The binder covers a helical face and an adjoining proline-rich loop on a HEPN domain-containing protein from Thermodesulfobacteriota. This surface mixes aliphatic, aromatic and charged side chains.

Target sequence: MVYYIRAKSYYRYALDLFKDFSKIKGNPSELQKKAKEIFNLGLKAVWALSYVFPPEKPPEFEELWRKTVESLDPDDVGKLEKIKNVIFFEKPEEEKIIENIRLFLEIIKKVLQPIL

The binder is a nanobody (VHH), with three binding loops, CDR1 to CDR3, on a supporting framework.

Starting sequence: EVQLVESGGGLVQPGGSLRLSCAASGFTDSAKLSSWVRQAPGKGLEWIGEIFSSGRTNYNPSLKSLVTISRDNSKNTLYLQMNSLRAEDTATYYCTALDLQEEDDDDLTLYWGQGTTVTVSS

Predicted structure:
Amino acid sequence: MVYYIRAKSYYRYALDLFKDFSKIKGNPSELQKKAKEIFNLGLKAVWALSYVFPPEKPPEFEELWRKTVESLDPDDVGKLEKIKNVIFFEKPEEEKIIENIRLFLEIIKKVLQPIL
Amino acid sequence: EVQLVESGGGLVQPGGSLRLSCAASGFTDSAKLSSWVRQAPGKGLEWIGEIFSSGRTNYNPSLKSLVTISRDNSKNTLYLQMNSLRAEDTATYYCTALDLQEEDDDDLTLYWGQGTTVTVSS
């Protein structure tokens, strides 16, 4: 289905960016910037999954967030909120950024698993 | 305006080879992720494979030995090489591209071509 291709494209691009994390070690600011990009791509993947014919342009963060939270197990909602705080509002060490994005991608993968 | 145009489809004999092209226009940058998808008559969409701006590729495991995806950035063109073609490879082939418009870094959009038809028949 067309909408599954869109959701997969967002997710796979997020995975591709994550594969390059080791290449930017020693630069926490750039690593955190890339982590924010990966986070937004994961939310877009879940949003795209929610529609047969999604709008061409993704919505603002609030809608992406709501769609993603609606798709999660309750235990994973709490994890996702903590990851958001680490990635967007803390100044974490590189290892914490990497671990939180890895956990994020695992959570998104669970939502997308039926179409993967 | 962003456009993807596939070409190179046509009639080919079983066992033959064919290279499809997807010309991209209207993008300000190279696509972040490009892919090939096909639809055989009466069937659903089948993902063939993808190539990232980094050059990394992934393929549908069932097609991996038969297809190769490549890109020429100087021509902004995506290619699909298909070998050892069979009647079951008869389909309309589409390219897709995930790209940003530079005015909005959060507006990654998936674009589709109109397709090119490949018929494998003796």

All structures and binding effects here are inferred by computation, not observed in experiments. Each variant is made from the current lead, the best design so far, and ranked against it. Numbering runs sequentially along each chain rather than following an antibody scheme, and all mutations are in the binder.

## Variant 1: D107Y

Say D107Y is engineered into CDR3. Is the expected result a gain, a loss or no real change in binding?

Prediction: A gain, and this variant becomes the current lead. Asp107 forms a salt bridge with target Lys57, whereas tyrosine rests against target Pro58. Aromatic rings pair well with proline, which may be worth more here than the charge pair.

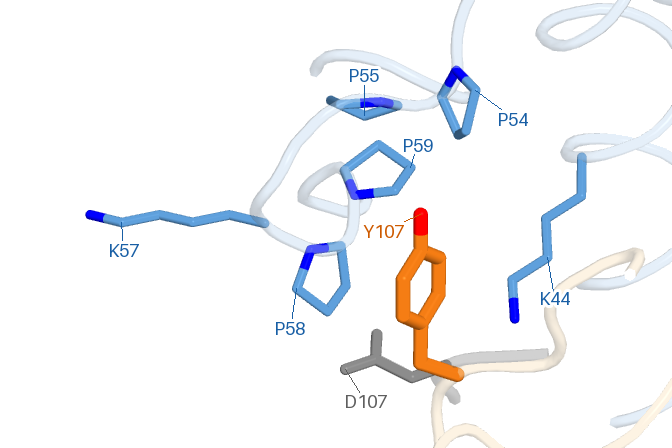
D107Y near target Lys57 and Pro58, with the old side chain gray, the new one orange and target residues blue. Only one of the repeated predictions is pictured each time, with dashes for its possible hydrogen bonds; a bond that most other predictions lack is treated as absent in the text.

## Variant 2: L33I

What is the expected binding outcome of L33I, in CDR1, relative to the current lead?

Prediction: Likely much impaired. Leu33 sits against target Ser9. Isoleucine keeps that contact and adds target Tyr13, while binder Leu98 loses Tyr13 and binder Ser54 gains a hydrogen bond to target Asp16. These shifts do not readily explain so large a loss.

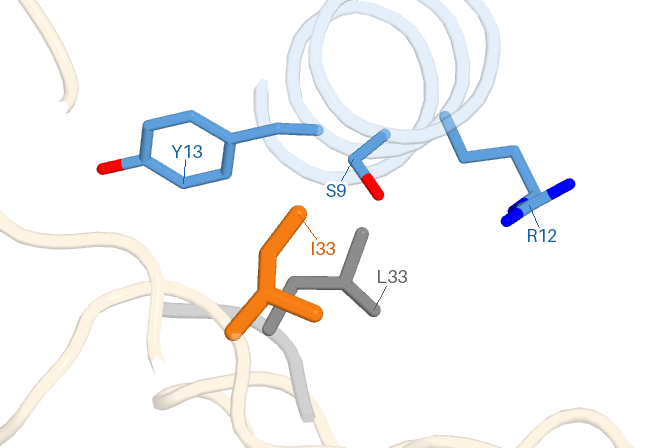
L33I beside target Ser9, Arg12 and Tyr13.

## Variant 3: L33R

Is the L33R variant modelled as a tighter or a looser binder than the current lead?

Prediction: Far looser. Leucine contacts target Ser9, but the arginine variant cannot be placed reliably on the target. A long, charged side chain may fit poorly at a site that does not accept even isoleucine.

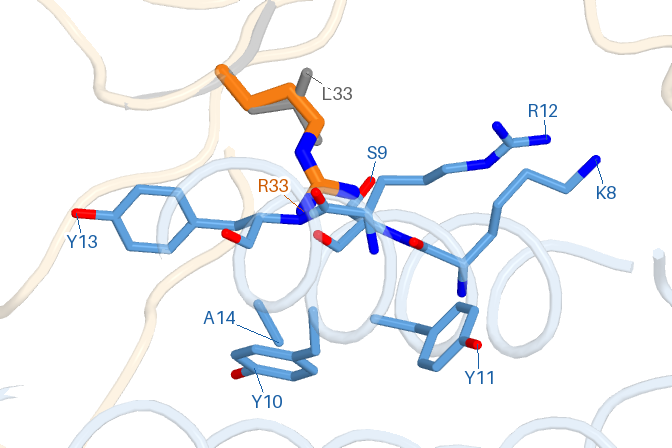
L33R overlaid on the earlier design's pose, with target Ser9, Arg12 and Tyr13.

## Variant 4: L108K

True or false: would L108K, in CDR3, boost predicted affinity?

Prediction: False; affinity drops sharply. Leu108 lies against target Tyr10 and Tyr13, and its backbone hydrogen-bonds to Tyr10. With lysine, no dependable binding arrangement emerges, plausibly because these rings favor a nonpolar neighbor.

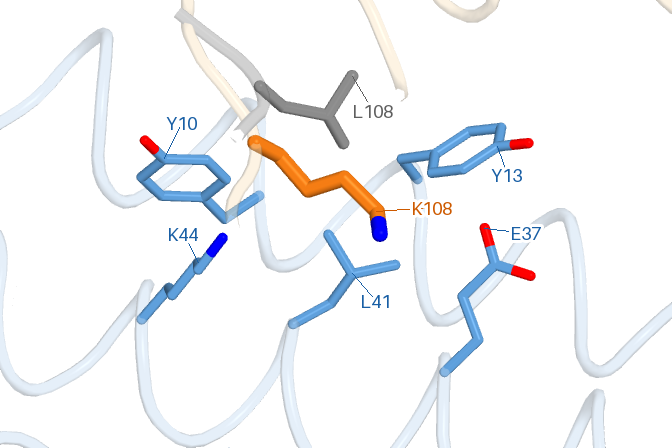
L108K with target Tyr10, Tyr13 and Leu41.

## Variant 5: S54Y and Y107V

Could you say whether S54Y in CDR2, together with Y107V, is expected to favor binding?

Prediction: No, the pair is strongly unfavorable. Ser54 only grazes target Asp16, while tyrosine presses against it and forms a hydrogen bond. Val107 keeps the contact with target Pro58 and adds Lys57. The added contacts do not account for the loss, and neither mutation can be blamed alone.

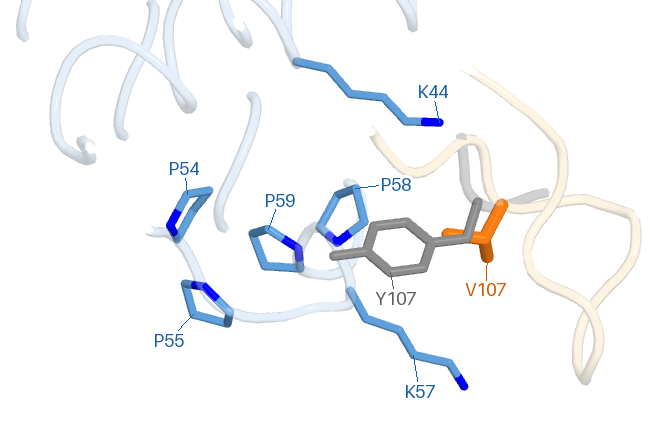
Y107V beside target Lys57 and Pro58.

## Variant 6: D104Y

Is D104Y, in CDR3, computed to be deleterious to binding?

Prediction: No, it is advantageous, and it joins D107Y in the current lead. Asp104 hardly reaches target Pro58, whereas tyrosine lies against both Lys57 and Pro58. Binder Tyr107 also gains contact with target Lys57 and a hydrogen bond to the backbone of target Pro55. The benefit could come from closer loop packing or from removing a negative charge.

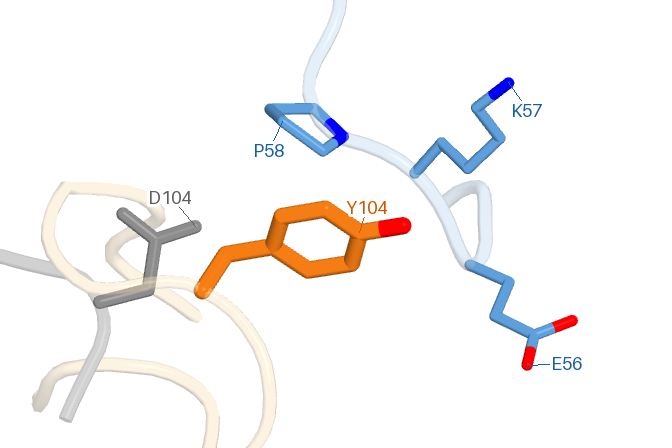
D104Y with target Glu56, Lys57 and Pro58.

## Variant 7: R56A and L108P

Say R56A goes into CDR2 and L108P into CDR3. Gain, loss or no real change in predicted binding?

Prediction: A large loss. Arg56 forms salt bridges with target Asp16 and Asp20, and Leu108 hydrogen-bonds through its backbone to target Tyr10. The variant has no trustworthy modelled placement. Proline may distort CDR3, but this pairing cannot separate the two effects.

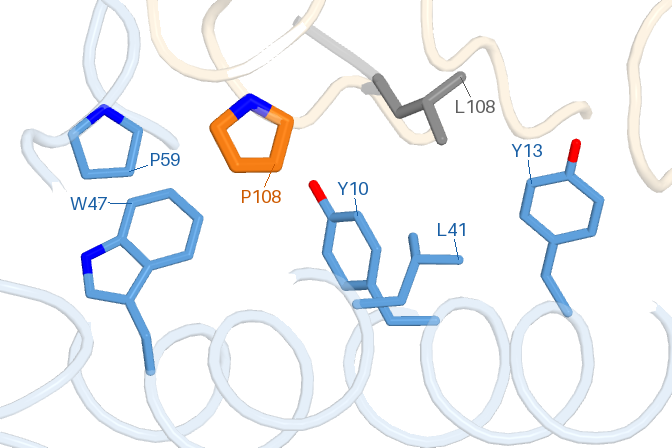
L108P overlaid on the earlier design's pose, with target Tyr10 and Tyr13.

## Variant 8: T109D

What binding outcome is expected for T109D, in CDR3?

Prediction: Likely impaired relative to the current lead. Thr109 brushes target Tyr10, while aspartate meets target Pro54. Binder Tyr107 gains target Pro59, but binder Phe52 loses target Tyr13. Another negative charge in an already acidic loop may be costly.

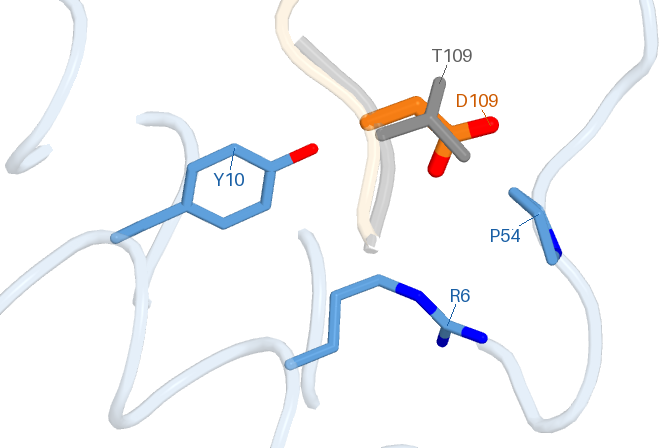
T109D among target Arg6, Tyr10 and Pro54.

## Variant 9: R56S

Is the R56S variant predicted to bind more tightly or more loosely than the current lead?

Prediction: Neither; affinity is about the same, and the lead is unchanged. Serine gives up the salt bridges to target Asp16 and Asp20 and a hydrogen bond to the Asp16 backbone, and only skims target Lys19. Those bonds seem to add little overall, perhaps because water competes for them and target Lys19 and Lys23 repel arginine.

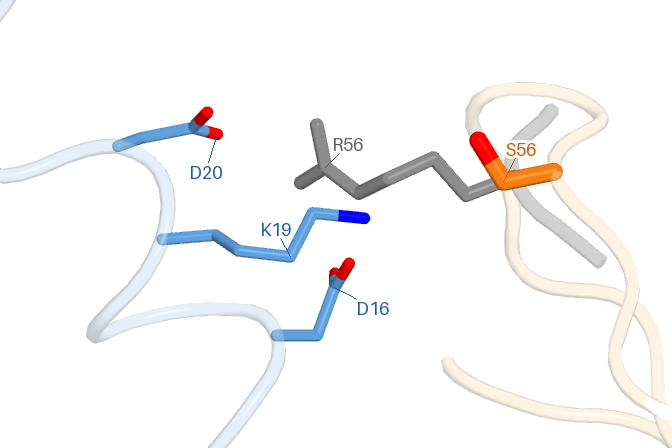
R56S near target Asp16, Lys19 and Asp20.

## Variant 10: L33R and Y107V

True or false: would L33R with Y107V raise computed affinity?

Prediction: False; affinity falls steeply. In the lead, Leu33 meets target Ser9 and Tyr107 holds the target's loop, but this variant finds no reliable fit. L33R alone behaves similarly in variant 3, so it may be enough to explain the loss.

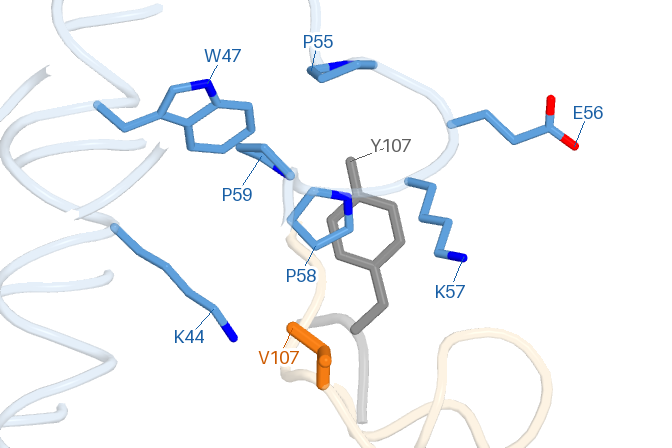
Y107V with target Pro55, Lys57 and Pro58.

## Variant 11: Y104G and Y107N

Could you say whether Y104G plus Y107N is a favorable change for modelled binding?

Prediction: No, unfavorable. Gly104 loses tyrosine's contacts with target Lys57 and Pro58. Asn107 keeps target Pro58 and hydrogen-bonds to target Lys44, but lets go of Pro55 and Lys57. Thinner coverage of the loop is a plausible cause, though each mutation's share is unknown.

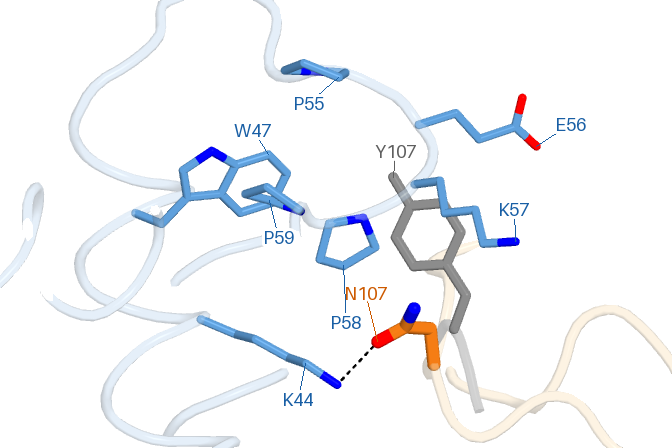
Y107N with target Lys44, Pro55, Lys57 and Pro58.

## Variant 12: L98T and T109N

Is the CDR3 pair L98T and T109N expected to harm binding?

Prediction: Yes, severely. Leu98 nestles against target Tyr10 and Tyr13, while Thr109 only grazes Tyr10. The variant's placement is too uncertain to assign contacts. Losing leucine's nonpolar bulk could matter, but neither mutation is tested alone.

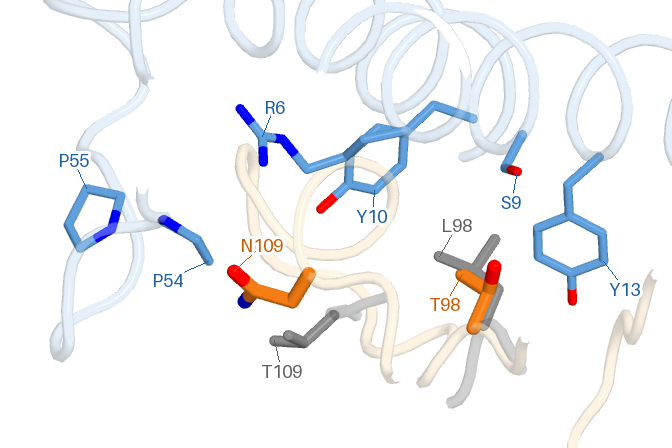
L98T and T109N overlaid on the earlier design's pose, with target Tyr10, Tyr13 and Pro54.

## Variant 13: L110V

Say CDR3 receives L110V. Does predicted binding gain, lose or hold steady?

Prediction: It loses. Leu110 spans target Ile5 and Arg6, while valine reaches only Arg6. Binder Val37 also loses target Ile5, although binder Leu98 gains target Ser9. The shorter side chain probably leaves this hydrophobic patch less well covered.

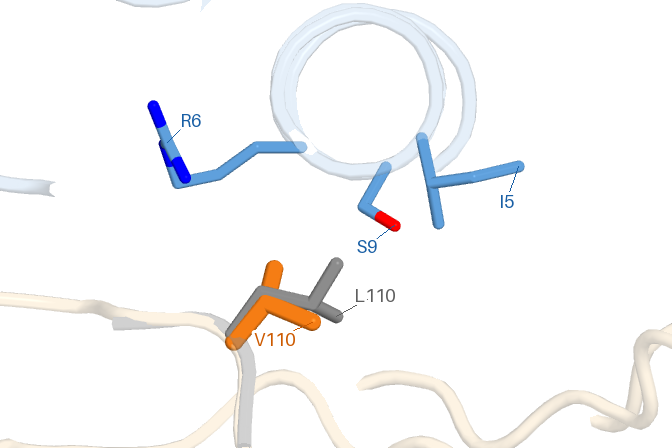
L110V beside target Ile5, Arg6 and Ser9.

## Variant 14: Y107Q

How is Y107Q expected to bind relative to the current lead?

Prediction: Likely less well. Glutamine retains target Pro58 but loses the contact with Lys57 and the hydrogen bond to the Pro55 backbone. A flexible amide seems a poor substitute for a ring that offers both a broad surface and a hydroxyl group.

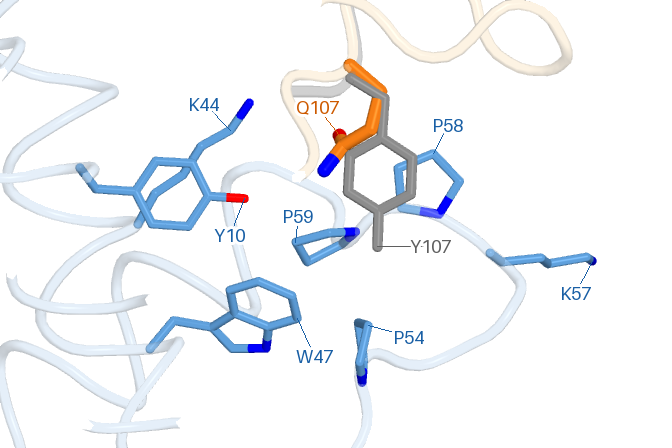
Y107Q near target Lys57, Pro58 and Pro59.

## Variant 15: D99A and Y104R

With D99A and Y104R in CDR3, is modelled binding tighter or looser?

Prediction: Tighter, and both mutations enter the current lead. Neither aspartate nor alanine at 99 makes a lasting target contact. Arg104 merely brushes target Pro58, where tyrosine covers Lys57 and Pro58, and binder Ser54 gains a hydrogen bond to target Asp16. The contacts offer little explanation. Both mutations make the acidic CDR3 less negative, which may help, but neither can take the credit alone.

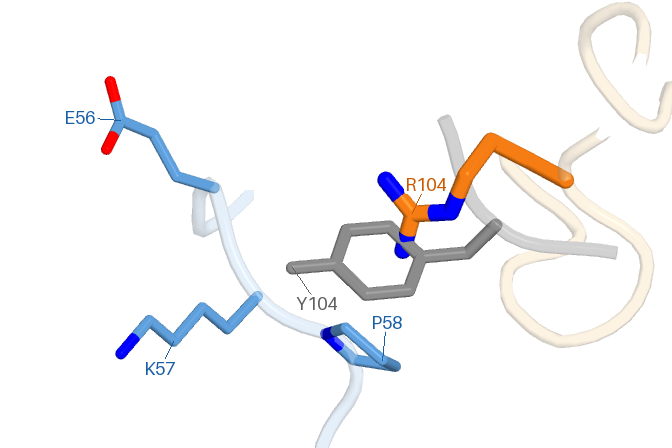
Y104R with target Glu56, Lys57 and Pro58.

## Variant 16: F52K

True or false: would F52K, in CDR2, increase predicted affinity?

Prediction: False; affinity goes far down. Phe52 lies across target Arg12, Tyr13 and Asp16, and lysine keeps only Asp16. Binder Trp47 also shifts from target Arg12 to Ile5 and Lys8. The cause could be the missing ring or a positive charge beside target Arg12.

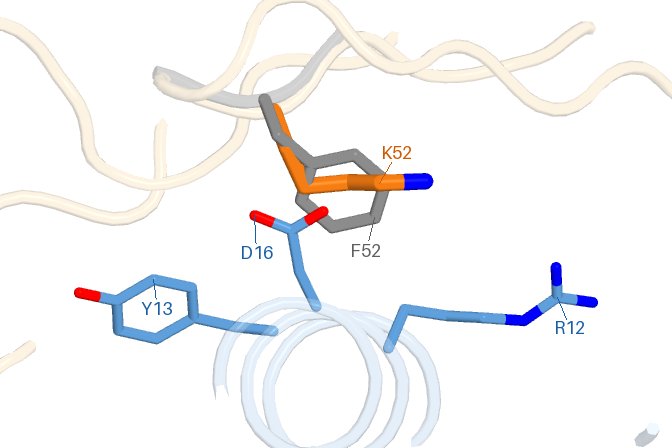
F52K beside target Arg12, Tyr13 and Asp16.

## Variant 17: F52V

Could you say whether F52V is expected to help binding?

Prediction: It is roughly neutral, and the lead keeps Phe52. Like lysine, valine contacts only target Asp16, while binder Leu33 picks up target Arg12 and Tyr13, perhaps compensating. The ring therefore seems dispensable, suggesting that lysine's penalty comes from its charge or length.

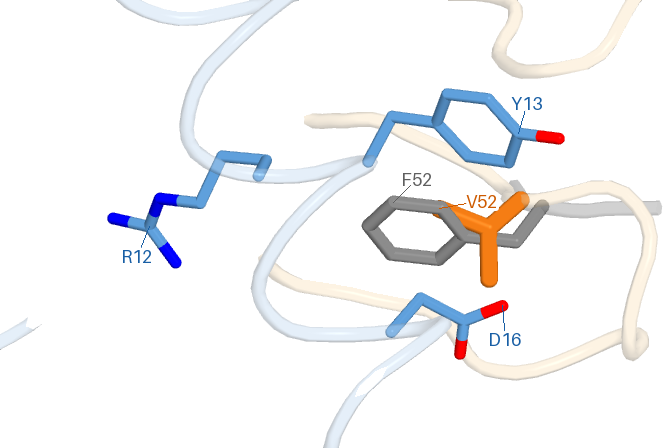
F52V beside target Arg12, Tyr13 and Asp16.

## Variant 18: L108K

Is L108K deleterious to predicted binding when the lead carries Ala99 and Arg104?

Prediction: Yes, highly deleterious. Leucine's backbone hydrogen bond to target Tyr10 and its contact with target Tyr13 both vanish, and lysine makes no persistent contact. As in variant 4, this aromatic site appears to disfavor a charged side chain.

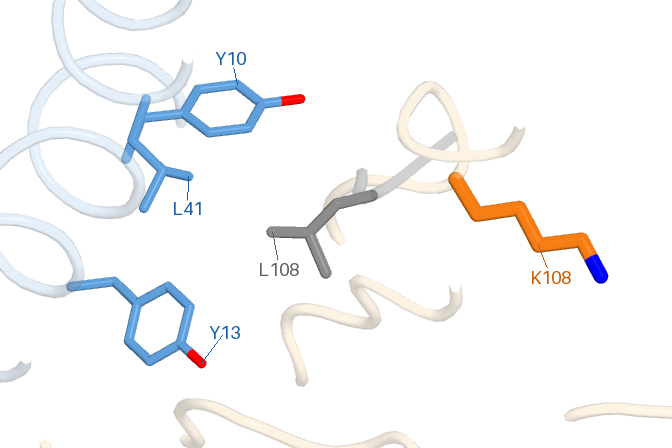
L108K near target Tyr10, Tyr13 and Leu41.

## Variant 19: Y107D

Say Y107D is introduced. Gain, loss or no real change in computed binding?

Prediction: A large loss. Tyr107 now lies along target Pro55 through Pro58 and hydrogen-bonds to the Pro55 backbone, whereas aspartate scarcely reaches Lys57. Binder Ser54 and Arg56 also lose hydrogen bonds to target Asp16, suggesting that tyrosine helps seat the wider interface.

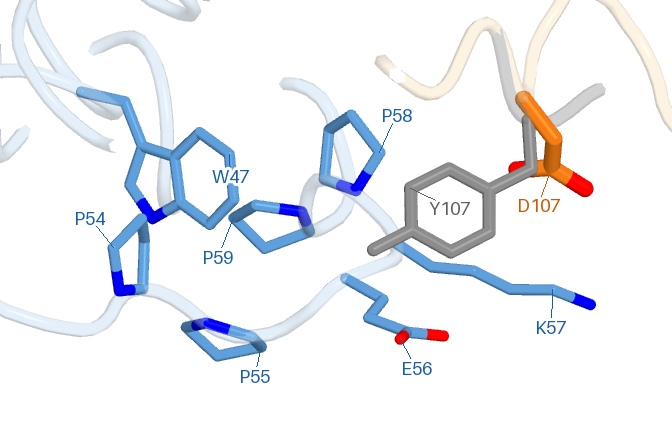
Y107D with target Pro55, Glu56, Lys57 and Pro58.

## What the target wants

The best design overall is variant 15, carrying D99A, D104R and D107Y relative to the start. It ranks far above the starting design in predicted binding, and its interface is modelled with confidence.

Final sequence: EVQLVESGGGLVQPGGSLRLSCAASGFTDSAKLSSWVRQAPGKGLEWIGEIFSSGRTNYNPSLKSLVTISRDNSKNTLYLQMNSLRAEDTATYYCTALALQEERDDYLTLYWGQGTTVTVSS

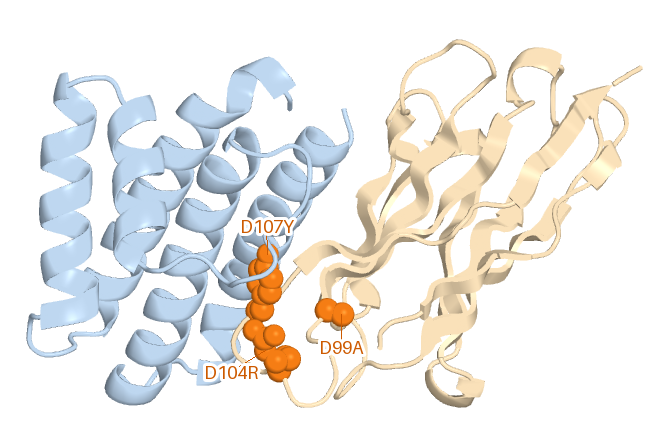
The final complex, with the target pale blue, the binder pale orange and side chains that differ from the start as orange spheres.

On the helical face, the predictions favor leucines: binder Leu33 against target Ser9, Leu98 and Leu108 at target Tyr10 and Tyr13, and Leu110 over target Ile5 and Arg6. On the proline-rich loop they favor tyrosine at binder position 107, which combines ring packing with a hydrogen bond. Framework Val37, Leu45 and Trp112 cover target Val2 and Ile5, and binder Trp47 and Glu50 meet target Arg12, though no variant tests these positions.

Elsewhere the binder has more freedom. Position 52 accepts phenylalanine or valine, and 56 accepts arginine or serine. Replacing Asp104 is favored, either with tyrosine or with arginine alongside Ala99.

The predictions argue against positive charge at binder positions 33, 52 and 108, aspartate at 109, and smaller, nonaromatic residues at 107. Even the conservative swaps L33I and L110V lower expected binding, so shape appears to matter as well as hydrophobicity.